# Mutating a minibinder against a plant sulfhydryl oxidase

The starting design was an 83-residue minibinder against a sulfhydryl oxidase from a flowering plant. All structures and binding effects described here were computed, not measured.

Target sequence: MSENPLEAILKATESLSRCVQTHLSRLFPAPQDHHHHRSSPPLLFVSSKPSALPQSTDATSPMKEKSAIPLTKEELGRATWTLLHTIAAQFPDHPTRQQKRDVKELMVILSRLYPCKECADHFKEILKANPVQAGSQAEFSQWLCHVHNVVNRSLGKLTFPCNRVNARWGKLDCKDRACDLQGTTGFNNQP

Starting binder: MMEKIERIFEMMENFEEVIIMVWDELMLIKARVPQGEEVEEYVDIDEVKEFLEEEFGAEVHIDIFTAGGSNQIEYDVFFPEEN

Predicted structure:
Amino acid sequence: MSENPLEAILKATESLSRCVQTHLSRLFPAPQDHHHHRSSPPLLFVSSKPSALPQSTDATSPMKEKSAIPLTKEELGRATWTLLHTIAAQFPDHPTRQQKRDVKELMVILSRLYPCKECADHFKEILKANPVQAGSQAEFSQWLCHVHNVVNRSLGKLTFPCNRVNARWGKLDCKDRACDLQGTTGFNNQP
Amino acid sequence: MMEKIERIFEMMENFEEVIIMVWDELMLIKARVPQGEEVEEYVDIDEVKEFLEEEFGAEVHIDIFTAGGSNQIEYDVFFPEEN
Repeated sequence: MSENPLEAILKATESLSRCVQTHLSRLFPAPQDHHHHRSSPPLLFVSSKPSALPQSTDATSPMKEKSAIPLTKEELGRATWTLLHTIAAQFPDHPTRQQKRDVKELMVILSRLYPCKECADHFKEILKANPVQAGSQAEFSQWLCHVHNVVNRSLGKLTFPCNRVNARWGKLDCKDRACDLQGTTGFNNQP
Repeated sequence: MMEKIERIFEMMENFEEVIIMVWDELMLIKARVPQGEEVEEYVDIDEVKEFLEEEFGAEVHIDIFTAGGSNQIEYDVFFPEEN
């Protein structure tokens, strides 16, 4: 159920709005939700060697003409951590009781369904030793980072600094914050 | 900054493609090797890590992984949270 042609209008005005927003931002400050994401685009630098064969023109060729390529445990783990950290980045500062229950249940279900039994059993033990903490976005993000480092250490990988978790994993880049989860905004929603 | 970026590309010159993305708090460096080859044959991993730590004053996290039979390396370079 597309919400009327508003998206088409928003897309057309987005180009004009970028130009206007640049000029207007000199007149008054931009909205100041600094914690919500690192949405400024990165500076991008690419070094590519010329290829002797025309193979690099399309590294995104569809793989559907071939049988599916099996994921490795490492690939699955990386995708899973990316998903979980993105969920944590999107988690509300003041989650509802149901949102807190949902993320706790998600972790438990993940420990039962993860399609690597050794990995799943290990995660169950980690959850027993480290109960999910989901009282706020910051608390859940920190908990998840700690658990991620427990896994990294068990794999002989370096741990990374959890005080930098928000720098490493931000919210999805969605126009008009369309992908944000709403938490409570009532009487407990205060700075 | 461009001089340091060029030095990174020089140290990683054996890769066919190196991508560097820079934000205020973080730099990500990504590269992969052809199928069946190992990252260690393309770069001295520790040498790059030490350069990044020294030149940017950074904490560095390294991840090496395989995707689709192709080994990849990522450096997460966390710039100091400056006073």

The binder's first strand paired, backbone to backbone, with target residues Leu43 to Lys49, while its first helix covered target Phe45. Its other strands met a second patch, where acidic side chains formed salt bridges with target Arg78, Lys157, Arg164 and Arg168, and aromatic rings lay against target Phe160 and Pro161. All mutations below were in the binder.

## His61Trp and Phe78Glu

There was reason to expect that His61Trp with Phe78Glu made binding much weaker. His61 had touched target Phe160, and Phe78 had rested against target Pro161, Arg164 and Arg168. The candidate could not be placed reliably. Putting a charge where a ring had packed may have been costly, though neither mutation was tested alone.

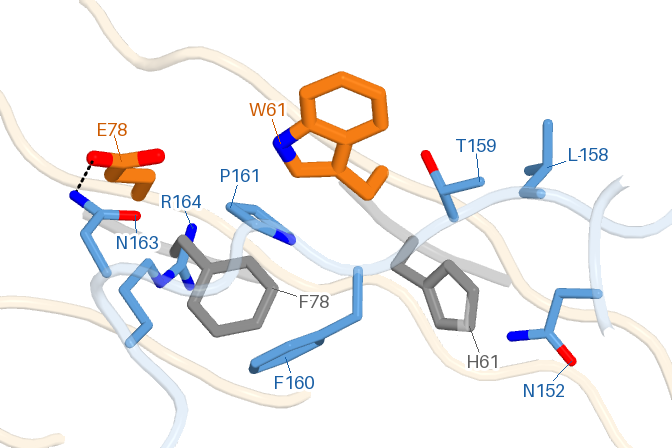
His61Trp and Phe78Glu near target Phe160, Pro161 and Arg164, with old side chains gray, new ones orange and target residues blue. Dashes in these pictures mark polar contacts in a single prediction; the text goes by what most predictions agree on, which may be fewer bonds.

## Glu25Arg, Leu28Val and Phe79Val

The Glu25Arg, Leu28Val and Phe79Val candidate might well, by prediction, bind far less tightly than the starting design. The backbones of Glu25 and Phe79 had hydrogen-bonded to target Arg164, and Leu28 had touched target Arg168. No dependable pose emerged, so repulsion between arginines remained a guess.

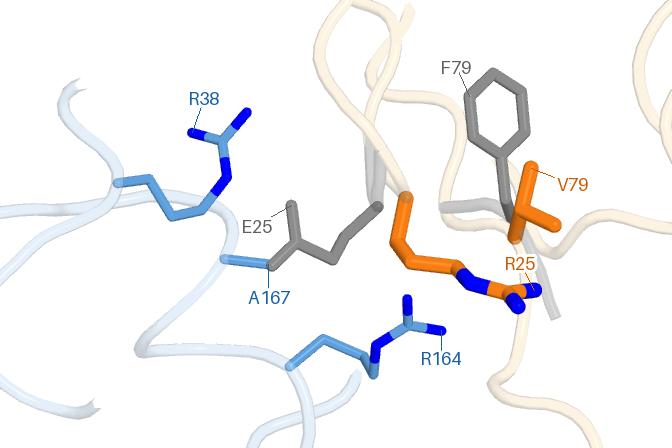
Glu25Arg and Phe79Val, overlaid on the earlier pose, near target Arg38, Arg164 and Ala167.

## Phe15His and Leu26Gln

With Phe15His and Leu26Gln, predicted affinity came out behind that of the starting design. Phe15 had only grazed target Lys49, while Leu26, on the second strand, had leaned on target Arg168. Polar glutamine may have suited that contact poorly, but the candidate's placement was uncertain.

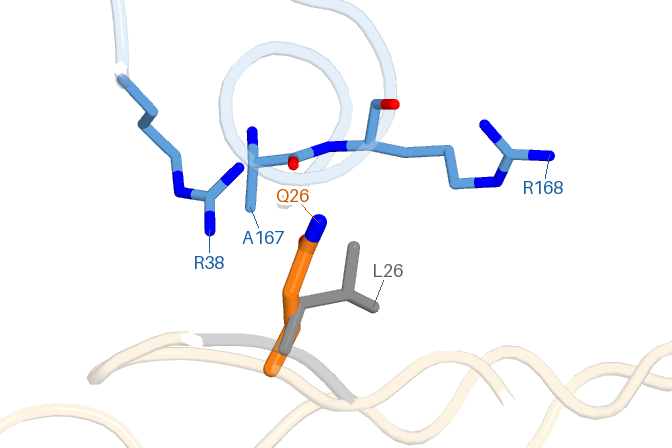
Leu26Gln, overlaid on the earlier pose, near target Ala167 and Arg168.

## Asn14Asp and Leu26Ile

Asn14Asp with Leu26Ile was likely an improvement, and both were carried forward. Loop residue 14 exchanged a backbone hydrogen bond to target Lys49 for a salt bridge, and Ile26 reached target Ala167 as well as Arg168. Elsewhere, binder His61 gained contact with target Leu158, while binder Glu17 lost its hydrogen bond to target Ser48. Either charge pairing or broader packing could explain the gain.

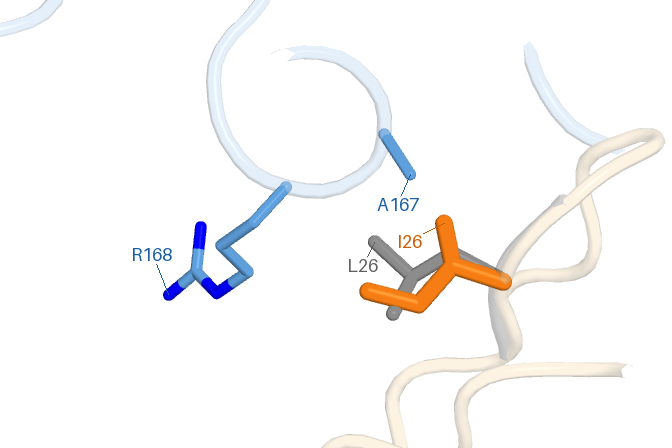
Leu26Ile beside target Ala167 and Arg168, with the old binder overlaid on the new pose.

## Met21Glu

The Met21Glu candidate's modelled grip was looser than before. On the first strand, Glu21 kept methionine's contact with target Pro42 and also touched target Phe45, but binder Met2, Ile5 and Phe9 all lost that ring. The new charge probably disturbed this hydrophobic cluster.

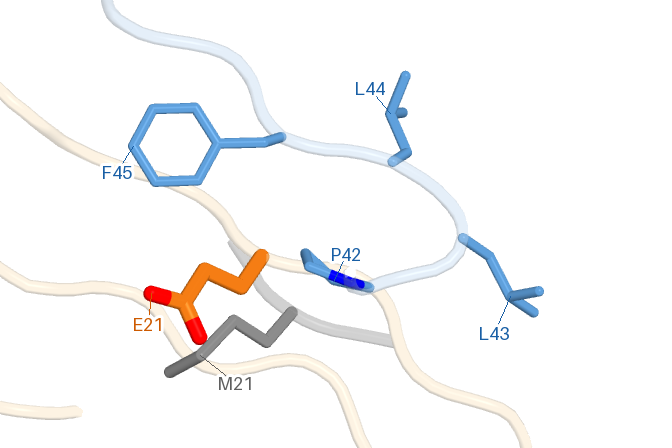
Met21Glu beside target Pro42 through Phe45.

## Ile5Leu and Asp63Glu

Affinity with Ile5Leu and Asp63Glu was estimated to be close to that of the best design so far, and neither was kept. Leu5 still touched target Phe45, although binder Ile20 no longer did. Glu63 preserved the salt bridges to target Arg78 and Lys157 but approached the like charge of target Glu74. These conservative swaps apparently retained the chemistry that mattered.

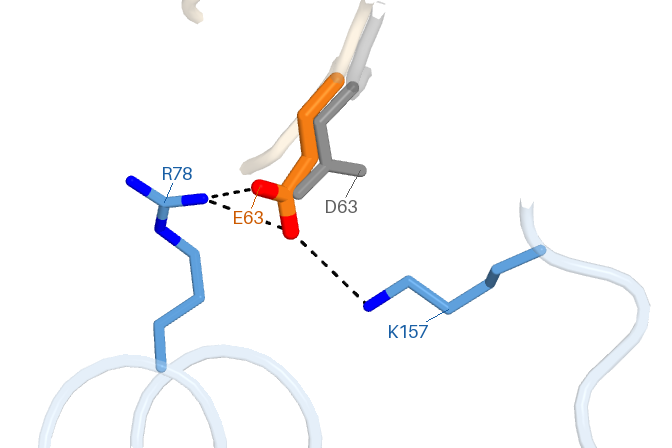
Asp63Glu with target Arg78 and Lys157.

## Trp23Phe

Trp23Phe was expected to make binding neither stronger nor weaker, and was not adopted. This loop residue stayed against target Pro42 but lost its hydrogen bond to the backbone of target Ser40. That bond may have been dispensable, or offset by new ones, including a salt bridge from binder Glu25 to target Arg164.

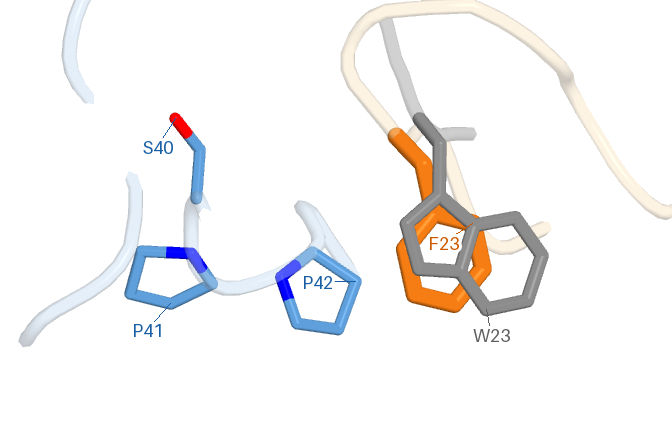
Trp23Phe beside target Ser40, Pro41 and Pro42.

## His61Tyr

Taken alone, His61Tyr was predicted to give tighter binding than the best design so far, and it was kept. On the third strand, histidine had hydrogen-bonded to the backbone of target Leu158 and lain against target Leu158, Thr159 and Phe160. Tyrosine retained all this, adding contact with target Pro161 and a hydrogen bond to target Asn152. Its longer, hydroxyl-tipped ring seemed to fit this loop better.

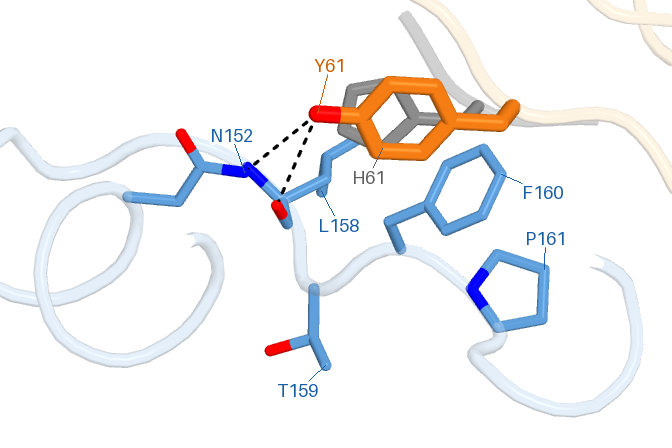
His61Tyr with target Asn152 and Leu158 through Pro161.

## Phe15Ala, Leu28Ile and Ala67Glu

With Phe15Ala, Leu28Ile and Ala67Glu, computed affinity came out ahead of the best design so far, and all three were carried forward. Residue 15 still only brushed target Lys49, residue 28 still met target Arg168, and residue 67 loosened its contact with target Glu75. Binder Glu25 newly touched target His37. These small changes did not clearly explain the gain.

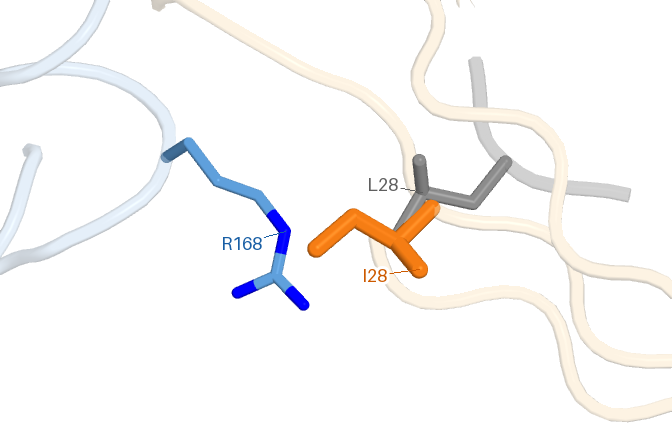
Leu28Ile beside target Arg168.

## Glu17Leu and Phe65Trp

Glu17Leu with Phe65Trp was likely a setback. Glu17 had regained its hydrogen bond to target Ser48, which leucine could only rest against. Trp65 kept the contact with target Arg78 and added target Glu74. The lost polar bond or the bulkier ring could have been responsible.

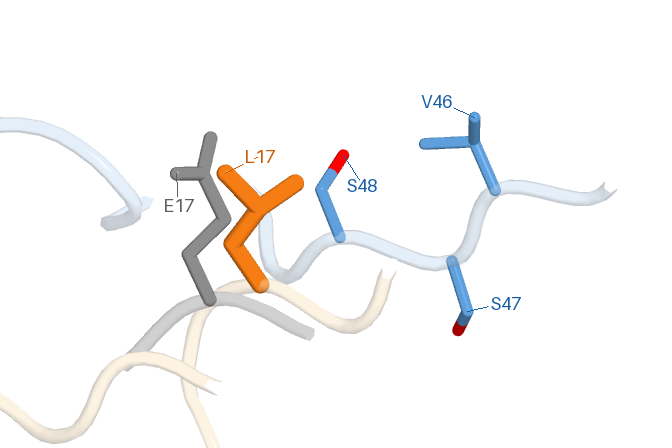
Glu17Leu beside target Val46, Ser47 and Ser48.

## Phe9Leu, Phe65Met and Phe79Leu

With Phe9Leu, Phe65Met and Phe79Leu, the predicted grip was far looser than before. From the helix, Phe9 had spanned target Phe45, Val46 and Ser47, but leucine reached only Ser47. Residues 65 and 79 kept their contacts, yet the binder shifted and its Glu81 stopped packing against target Arg164. Reduced cover of the target strand was a plausible cause.

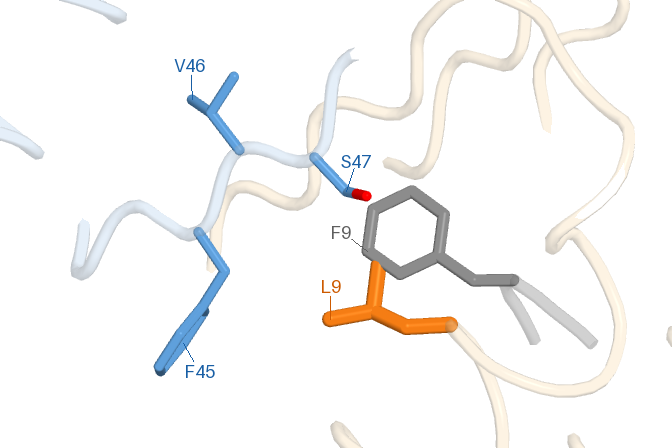
Phe9Leu with target Phe45, Val46 and Ser47.

## Glu6Lys, Trp23His and Ile26Tyr

Affinity with Glu6Lys, Trp23His and Ile26Tyr was estimated to be far lower than that of the best design so far. Residue 6 had no lasting target contact either way. His23 lost the hydrogen bond to target Ser40, Tyr26 touched target Ala167 but not Arg168, and binder Lys30 came near the like charge of target Arg78. Since Trp23Phe had shed the same bond harmlessly, that loss alone seemed an insufficient explanation.

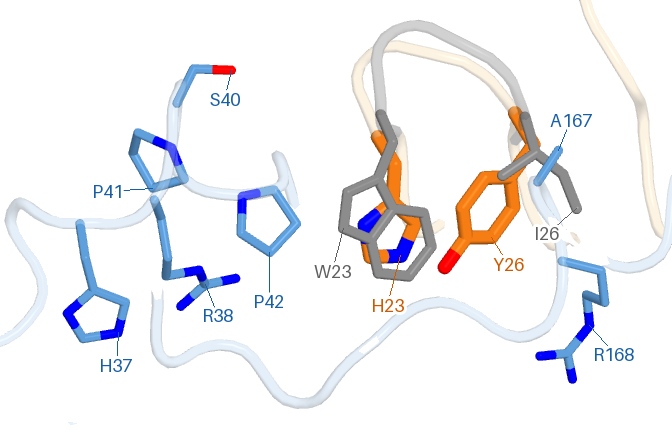
Trp23His and Ile26Tyr with target Ser40, Pro42, Ala167 and Arg168.

## Tyr61His

There was reason to expect that the reversal Tyr61His weakened binding. Histidine kept the bond to the backbone of target Leu158 but lost target Asn152, Thr159 and Pro161. This supported the inference that tyrosine's extra reach mattered.

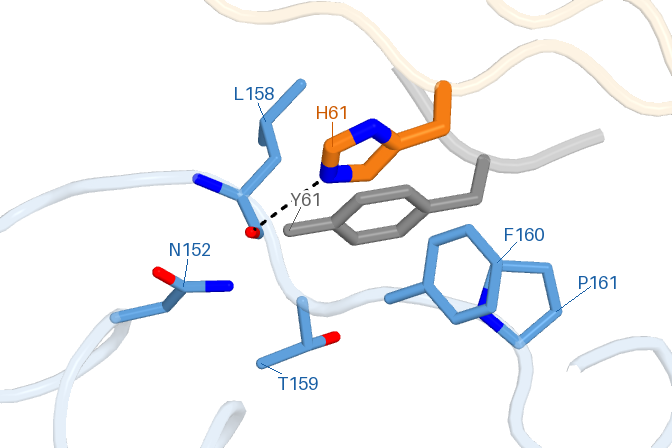
Tyr61His with target Asn152 and Leu158 through Pro161.

## Met21Leu, Val22Met and Phe78Glu

As modelled, the Met21Leu, Val22Met and Phe78Glu candidate might well bind far less tightly than the best design so far. Met21 had touched target Pro42, Val22 had paired with target Leu43, and Phe78 had nestled among target Phe160, Pro161, Arg164, Ala167 and Arg168. As with the earlier Phe78Glu candidate, no trustworthy pose emerged, casting suspicion on the shared mutation without isolating it.

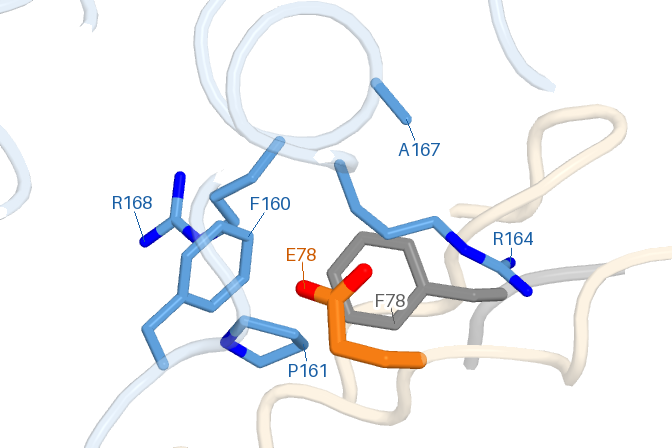
Phe78Glu among target Phe160, Pro161, Arg164, Ala167 and Arg168.

## Glu13Lys, Val22Pro and Glu25Arg

With Glu13Lys, Val22Pro and Glu25Arg, predicted affinity came out behind the best design so far. Residue 13 lost a faint contact with target Lys49, while Arg25 kept the backbone bond to target Arg164. Proline has no backbone amide hydrogen, which probably explained why residue 22 stopped pairing with target Leu43. The binder shifted, and its Ile5 and Phe9 left target Phe45.

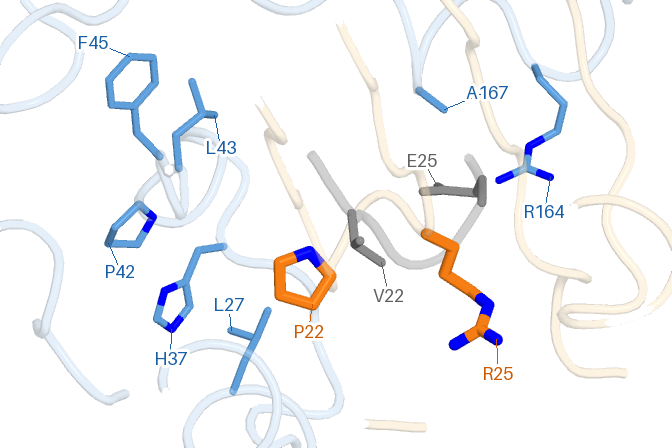
Val22Pro and Glu25Arg with target Leu27, Leu43, Phe45 and Arg164.

## Ile5Ala, Glu6Arg and Ile64Met

Together, Ile5Ala, Glu6Arg and Ile64Met were likely a wash, and none was kept. Ala5 still touched target Phe45, Arg6 found no stable target partner, and Met64 only skimmed target Glu74 and Lys157. These positions appeared tolerant.

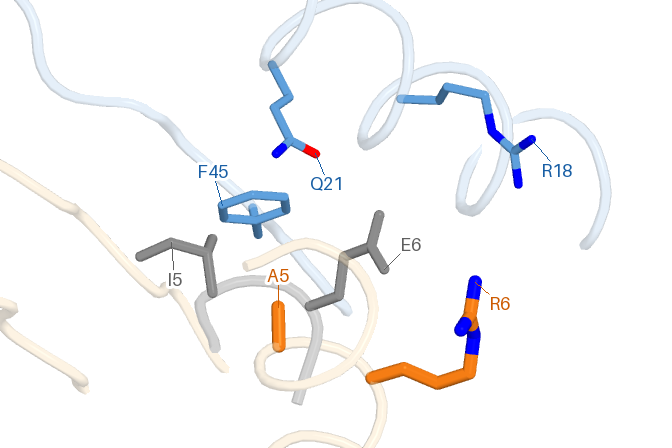
Ile5Ala and Glu6Arg with target Arg18, Gln21 and Phe45.

## The final design and what the target wants

The best design overall carried Asn14Asp, Phe15Ala, Leu26Ile, Leu28Ile, His61Tyr and Ala67Glu. It was predicted to bind far better than the start, with a confidently modelled interface.

Final binder: MMEKIERIFEMMEDAEEVIIMVWDEIMIIKARVPQGEEVEEYVDIDEVKEFLEEEFGAEVYIDIFTEGGSNQIEYDVFFPEEN

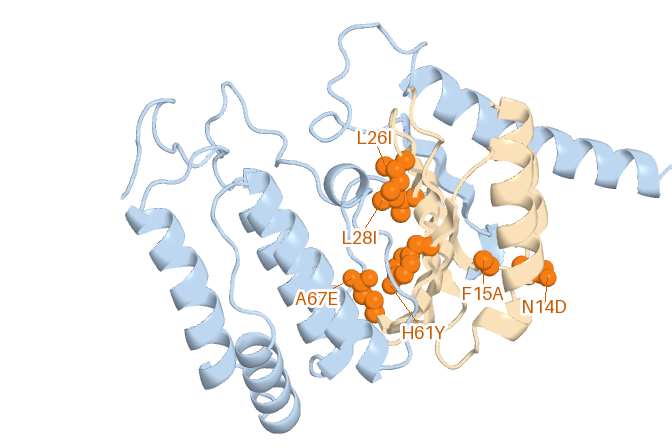
The final complex, with the target pale blue, the binder pale orange and mutated side chains as orange spheres.

Along the target's Leu43 to Lys49 stretch, the predictions favored unbroken backbone pairing through binder residues 16, 18, 20 and 22, with hydrophobic cover over target Phe45, including a large ring at binder position 9. Tryptophan and phenylalanine served about equally at position 23.

At the second patch, the clearest preference was for tyrosine at binder position 61, packing along target Leu158 to Pro161 and bonding to target Asn152. The favored design also kept Phe78, placed isoleucines at 26 and 28 against target Arg168, and offered acidic side chains at 63, 74, 76 and 81 to the target's positive charges, though none of these was tested singly.

The predictions argued against glutamate at binder position 21. Less certainly, because the mutations came in groups, they also disfavored glutamate at 78, proline at 22, arginine at 25, glutamine or tyrosine at 26, and leucine at 9 or 17.